# Shaping a helical minibinder against a TRM112-like protein

The target's very first residue, its N-terminal methionine, lies within the binding site, beside a short helix and a loop rich in hydrophobic side chains. The target is the multifunctional methyltransferase subunit TRM112-like protein of Atta colombica, and the binder is a 69-residue minibinder.

Target sequence: MKLLTHNMLTSRAMKGVTVGYPLKIIARDIRVSEVDFNPEYIARIIPKLDWTVLWKAAESIGHVGELPQILIEDFETNEDFLKKAHHILLEVEVINGDLLCPESGRKFPINDGIPNMLLNEDEI

Starting binder: QIKKLKRFIKLTIKNIKETMKALFDFLKDGEESEQFYQVAFELASIVIQQIIKLIKLLIELKEEKKKQQ

Predicted starting complex, target first:
Amino acid sequence: MKLLTHNMLTSRAMKGVTVGYPLKIIARDIRVSEVDFNPEYIARIIPKLDWTVLWKAAESIGHVGELPQILIEDFETNEDFLKKAHHILLEVEVINGDLLCPESGRKFPINDGIPNMLLNEDEI
Amino acid sequence: QIKKLKRFIKLTIKNIKETMKALFDFLKDGEESEQFYQVAFELASIVIQQIIKLIKLLIELKEEKKKQQ
Repeated sequence: MKLLTHNMLTSRAMKGVTVGYPLKIIARDIRVSEVDFNPEYIARIIPKLDWTVLWKAAESIGHVGELPQILIEDFETNEDFLKKAHHILLEVEVINGDLLCPESGRKFPINDGIPNMLLNEDEI
Repeated sequence: QIKKLKRFIKLTIKNIKETMKALFDFLKDGEESEQFYQVAFELASIVIQQIIKLIKLLIELKEEKKKQQ
């Protein structure tokens, strides 16, 4: 699971869950791989993110590095910042672990980089 | 038990709609790169899981209706 995907995931469909976002990451296995850098794409996607959620997710798995906690001004032209965002968004993968809903305590397993978001009968 | 299955079907459909919206909103960027395809694959895999669940629930509902006739 890439952190870009994590930024889009919710547990809001669960019984008794009102917020369901963000899900907490319990990482057991992380893979870091090189991904071709496209600064124009990264600059385009950043405004669509919850930046605070991304930063906290990266910190919680020990991969935040030097990423600023607050989105900087004029980031679109700051290639060094865009490289840091690119690394966190796309090069860090949670291969095995869980996504935890803080409201319900429900864990959604991540297997081979894919979260299993299926609900059980008693959760609806 | 039929009421419970109908509710589960409705929630599964809601999950499919929400995940499809996330996938389509992501795809609107029109990026042709490995990182784009891999994120799209993660979202699509989640949608497929939910569709398979929906099909199983619809079959189960049909069987439960037969038992009550």

All structures and outcomes here are computed rather than measured, with each mutant judged by its predicted interface. Every mutant is built on the best design so far and compared with it, and its swaps carry forward only where stated.

## 1. K4Y and L43R

Binder Lys4, in helix 1, grazes target Glu121 and Ile124, while Leu43, in helix 2, rests on target Thr5 and Met8. Computed binding goes down sharply. No reliable pose emerges, though burying arginine's charge is a plausible cause.

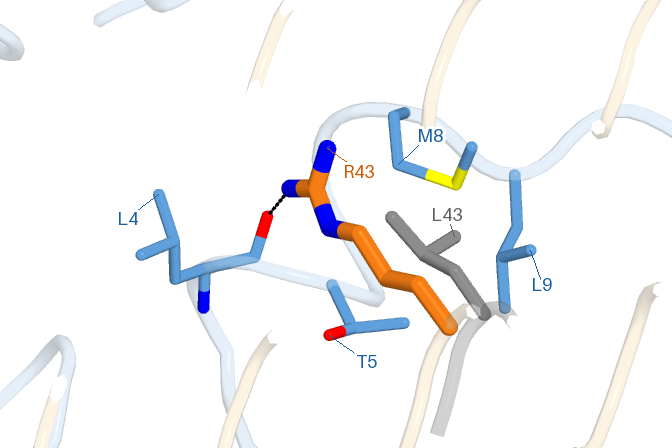
L43R beside target Thr5 and Met8, with the old side chain gray, the new one orange and target residues blue. Dashes in these pictures mark polar contacts in a single prediction; the text goes by what most predictions agree on, which may be fewer bonds.

## 2. I46Q and Q49M

In binder helix 2, Ile46 sits against target Leu9, Pro115 and Met117, and Gln49 skims the target's Ile114–Leu118 loop. The pair is predicted to impair binding. Gln46 hydrogen-bonds to the target's Pro115 backbone but leaves Leu9, and Met49 meets target Asn116 and Leu118. An amide may suit the greasy patch poorly.

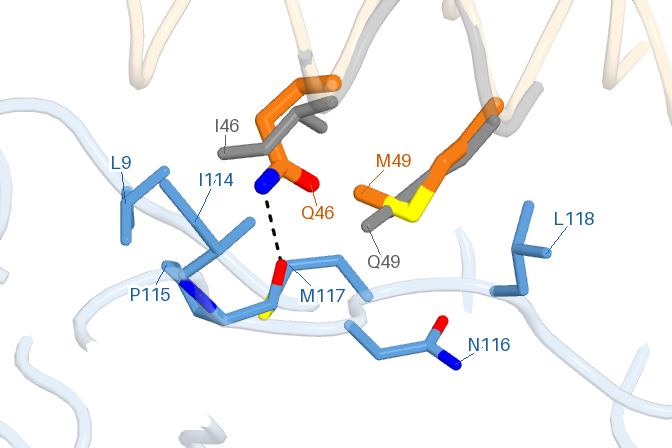
I46Q and Q49M with target Leu9, Pro115, Met117 and Leu118.

## 3. Q35W and I46L

Binder Gln35, in helix 2, touches target Val35 and Leu90 and bonds to the Asp36 backbone; Ile46 covers target Leu9, Pro115 and Met117. The mutant is expected to reduce affinity. Leu46 keeps the same partners, while Trp35 gains target Tyr41 but loses the hydrogen bond. That loss or leucine's different shape could be responsible.

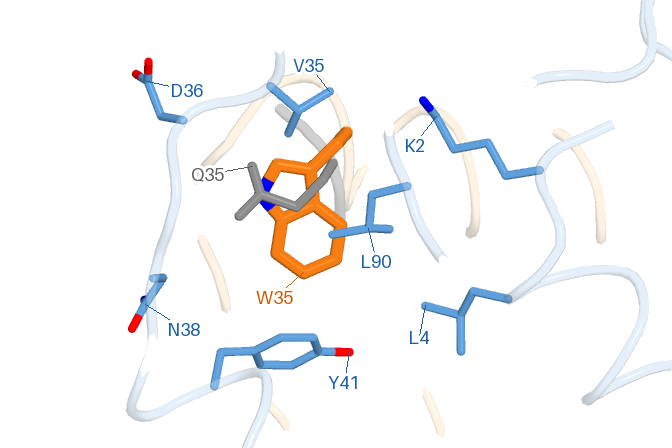
Q35W among target Val35, Asp36, Tyr41 and Leu90.

## 4. F8V and E42S

Binder Phe8, in helix 1, lies on the target's tail at Leu119, Asn120, Glu121 and Ile124. Binder Glu42, in helix 2, touches target Met1 and Ile114 and hydrogen-bonds to Thr5 and the Lys2 backbone. The swaps are predicted to be severely damaging. The binder cannot be placed with confidence, perhaps because both shorter side chains give up anchoring contacts.

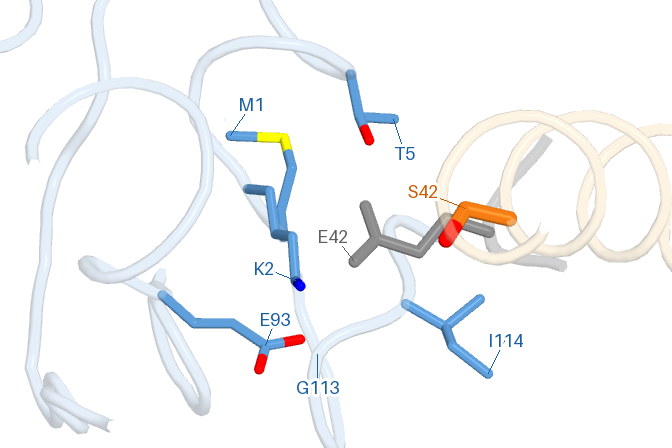
E42S near target Met1, Lys2, Thr5 and Ile114.

## 5. L43F

Binder Leu43 contacts target Thr5 and Met8. Phenylalanine is predicted to be tolerated, with no clear gain. It touches the same residues, suggesting room for a larger hydrophobic group.

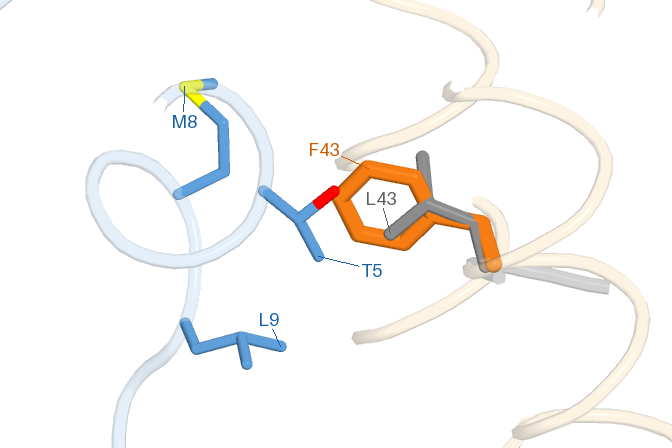
L43F facing target Thr5, Met8 and Leu9.

## 6. K53N

Binder Lys53, in helix 2, leans on target Leu118. Computed binding stays about level. Asn53 keeps that contact, so lysine's charge seems dispensable.

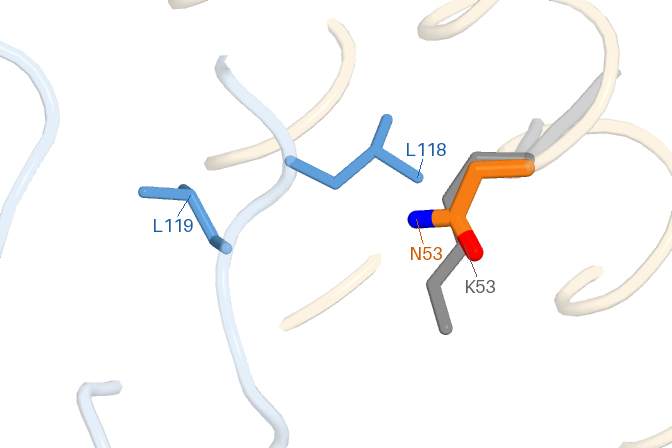
K53N beside target Leu118 and Leu119.

## 7. D29M and S33E

Binder Asp29, late in helix 1, forms a salt bridge with target Lys48; Ser33, in the binder's loop, has no steady partner. Computed binding goes up, and this becomes the best design so far. Met29 nestles against target Met8, Ile45 and Lys48, while Glu33 reaches target Tyr41 and hydrogen-bonds to Asn38. Added nonpolar burial, the newly engaged loop or both may outweigh the lost salt bridge.

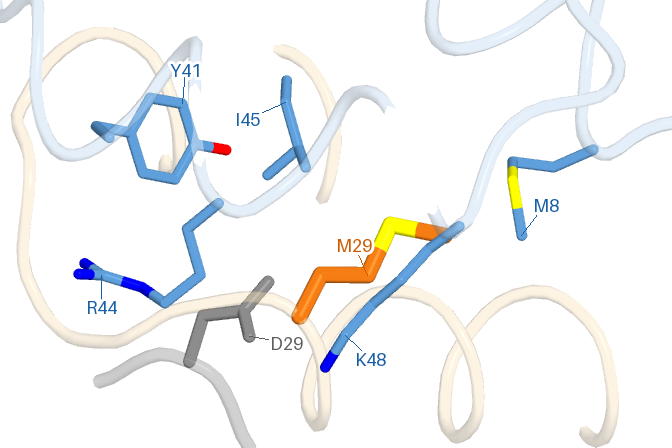
D29M with target Met8, Ile45 and Lys48.

## 8. Q35P

Binder Gln35 now rests on target Tyr41 and Leu90. Proline is expected to leave affinity much the same. It contacts target Val35 and Leu90, and probably fits because a helix's first turn accommodates proline well.

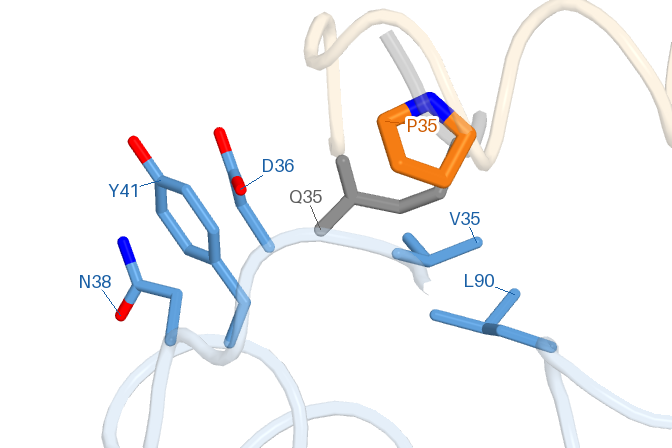
Q35P near target Val35, Tyr41 and Leu90.

## 9. K4R and Q49M

Binder Lys4 now pairs with target Glu121, and Gln49 brushes the target's Ile114–Leu118 loop. The swaps are predicted to be advantageous, and both are kept. Arg4 retains the salt bridge and also lies against that glutamate, Met49 makes only glancing contact, and binder Leu11 gains target Leu119. A closer fit to the tail may explain the gain, but neither swap is tested alone.

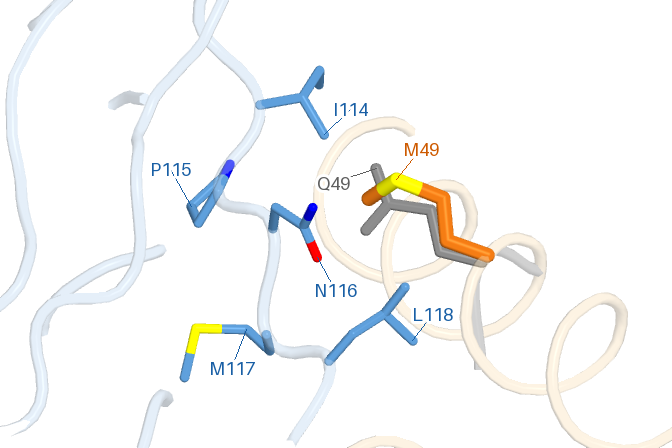
Q49M along target Ile114 to Leu118.

## 10. E42T and K53F

Binder Glu42 bonds to target Thr5 and the Lys2 backbone, and binder Lys53 touches target Leu118. This combination is expected to hurt binding. Phe53 keeps its partner, but Thr42 only touches target Thr5, without the hydrogen bonds. Threonine's short reach is the likelier cause.

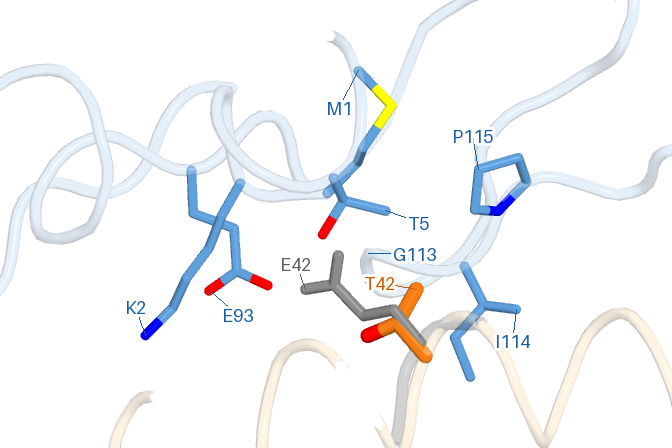
E42T near target Met1, Lys2, Thr5 and Ile114.

## 11. E18I and F26K

In binder helix 1, Glu18 lightly meets target Thr10, Arg12 and Ala13, and Phe26 sits on target Leu4. Computed binding goes down steeply. Ile18 settles on target Arg12 and Ala13, while Lys26 lies against target Leu4 and Met8, and binder Met29 loses its contact with that methionine. A charge in this hydrophobic cluster is probably costly, though Ile18 may contribute.

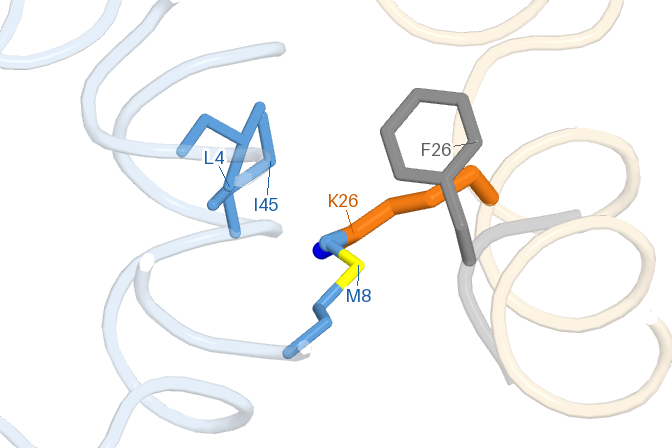
F26K facing target Leu4, Met8 and Ile45.

## 12. L27I

Binder Leu27, in helix 1, makes no lasting target contact. The swap is predicted to be neutral. Ile27 also stays clear of the target, which probably explains the indifference.

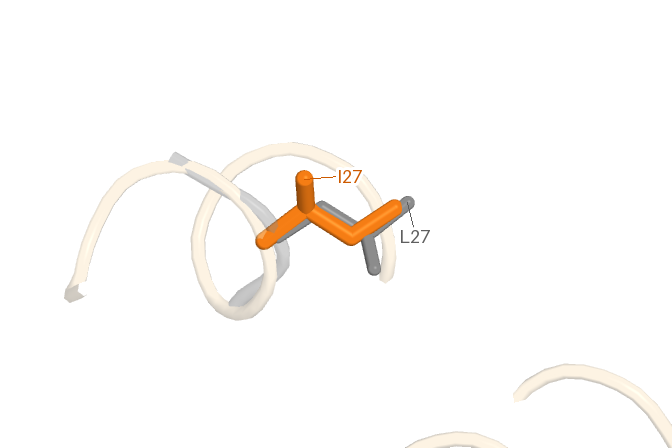
L27I, with no target residue near enough to draw.

## 13. K14A and M29I

In binder helix 1, Lys14 touches target Ala13, and Met29 spans target Met8, Ile45 and Lys48. The mutant is predicted to impair binding. Ala14 scarcely reaches its partner; Ile29 gains target Arg44 but loses Met8 and a backbone hydrogen bond to Lys48. Lost reach at either position could account for it.

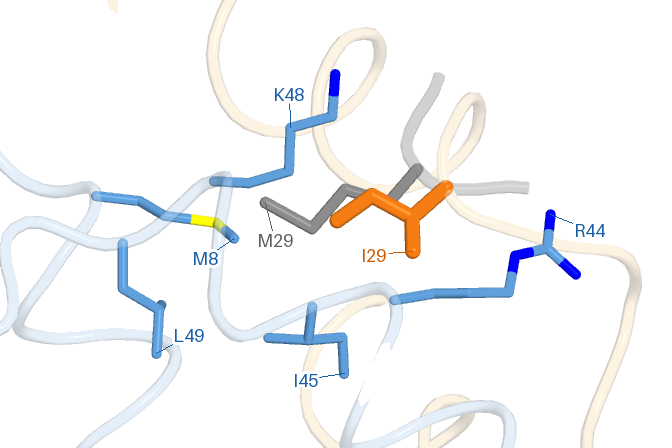
M29I with target Met8, Arg44, Ile45 and Lys48.

## 14. E42K

Binder Glu42 hydrogen-bonds to the target's N-terminal segment despite sitting near the like-charged target Glu93. Reversing its charge is expected to reduce affinity greatly. Lys42 forms a salt bridge with target Glu93 but loses Met1, Lys2, Thr5 and Ile114. This lone swap suggests that the glutamate's network is worth far more than the new charge pair.

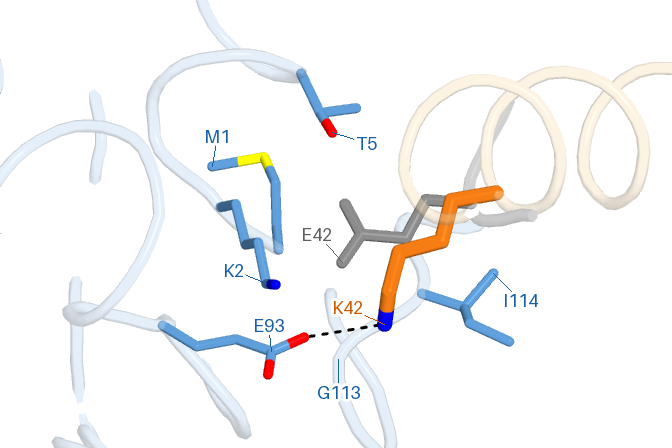
E42K among target Met1, Lys2, Thr5 and Glu93.

## 15. F36G

Binder Phe36, early in helix 2, presses on target Leu4, Tyr41, Ile45 and Leu90. Glycine is predicted to improve binding and is carried forward. It hardly reaches target Tyr41, but binder Glu33 gains a salt bridge with target Arg44, and binder Gln35 a hydrogen bond to target Asn38. Removing the ring may let these neighbours settle, although the contacts do not fully explain the gain.

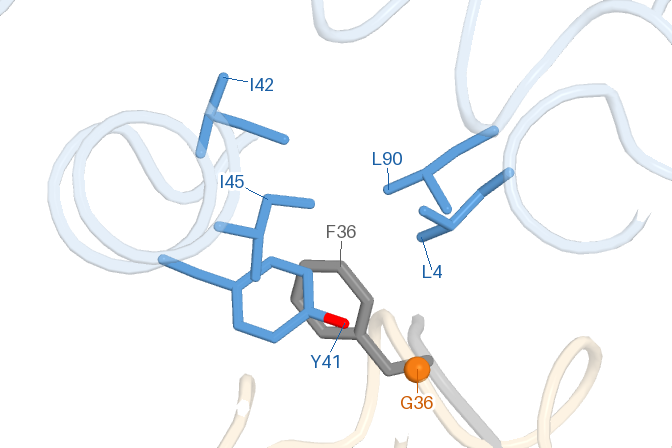
F36G near target Leu4, Tyr41, Ile45 and Leu90.

## 16. F8T and Q35K

Binder Phe8 covers the target's tail, while binder Gln35 bonds to target Asp36 and Asn38 and touches Tyr41 and Leu90. Together the swaps are expected to hurt binding badly. Thr8 only grazes the tail, and Lys35 touches target Val35, Asp36 and Asn38 without hydrogen bonds. Both ends of the interface probably loosen.

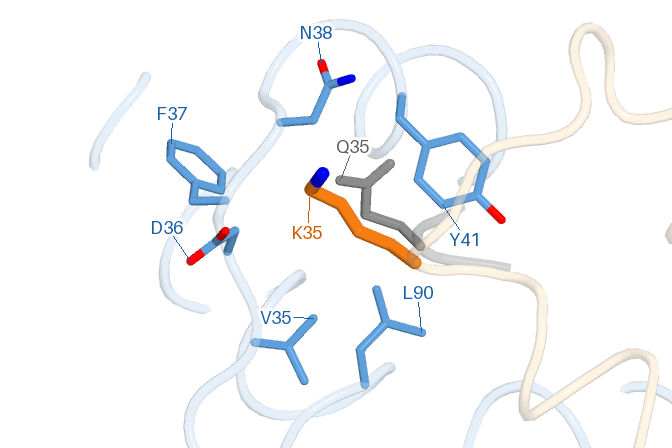
Q35K beside target Val35, Asp36 and Asn38.

## 17. M49I

Binder Met49 skims target Ile114, Pro115, Asn116 and Leu118. Computed binding is essentially unchanged. Ile49 rests on target Leu118 while binder Phe41 loses target Ile114, possibly an even trade.

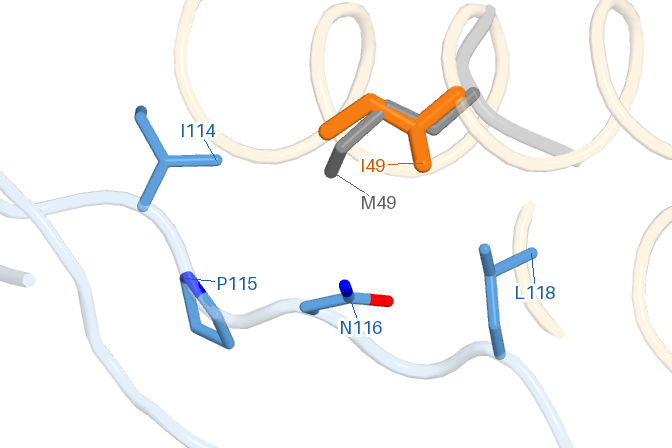
M49I with target Ile114, Pro115, Asn116 and Leu118.

## The final design

The best design overall is mutant 15, carrying K4R, D29M, S33E, F36G and Q49M. Its computed binding is far better than the starting binder's, and its interface is predicted with confidence.

Final sequence: QIKRLKRFIKLTIKNIKETMKALFDFLKMGEEEEQGYQVAFELASIVIMQIIKLIKLLIELKEEKKKQQ

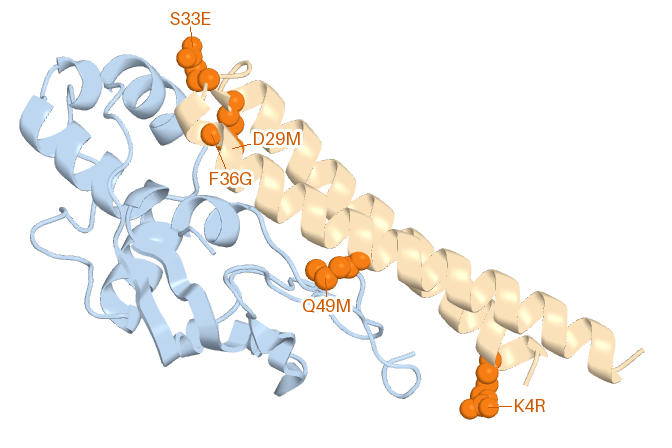
The final complex, with the target pale blue, the binder pale orange and side chains that differ from the start as orange spheres.

## What this target wants

The predictions most clearly favor glutamate at binder position 42, hydrogen-bonded to target Thr5 and the Lys2 backbone. Around it they favor hydrophobic binder residues: Phe26 on target Leu4, Met29 reaching target Met8 and Ile45, leucine or phenylalanine at 43 over target Thr5, and Ile46 on target Leu9, Pro115 and Met117. The target's tail appears to suit binder Phe8 and Leu11, with Arg4 pairing to target Glu121. At the other end, the favored binder has glutamate at 33 near target Arg44, and glycine rather than phenylalanine at 36. Binder positions 27, 35, 49 and 53 each tolerate the one swap tried alone there.

The predictions argue against shortening binder Glu42 or reversing its charge, putting charged or polar groups at 26, 43 or 46, shrinking Phe8, and placing tryptophan or lysine at 35. Apart from the charge reversal, these warnings rest on paired swaps and are less certain.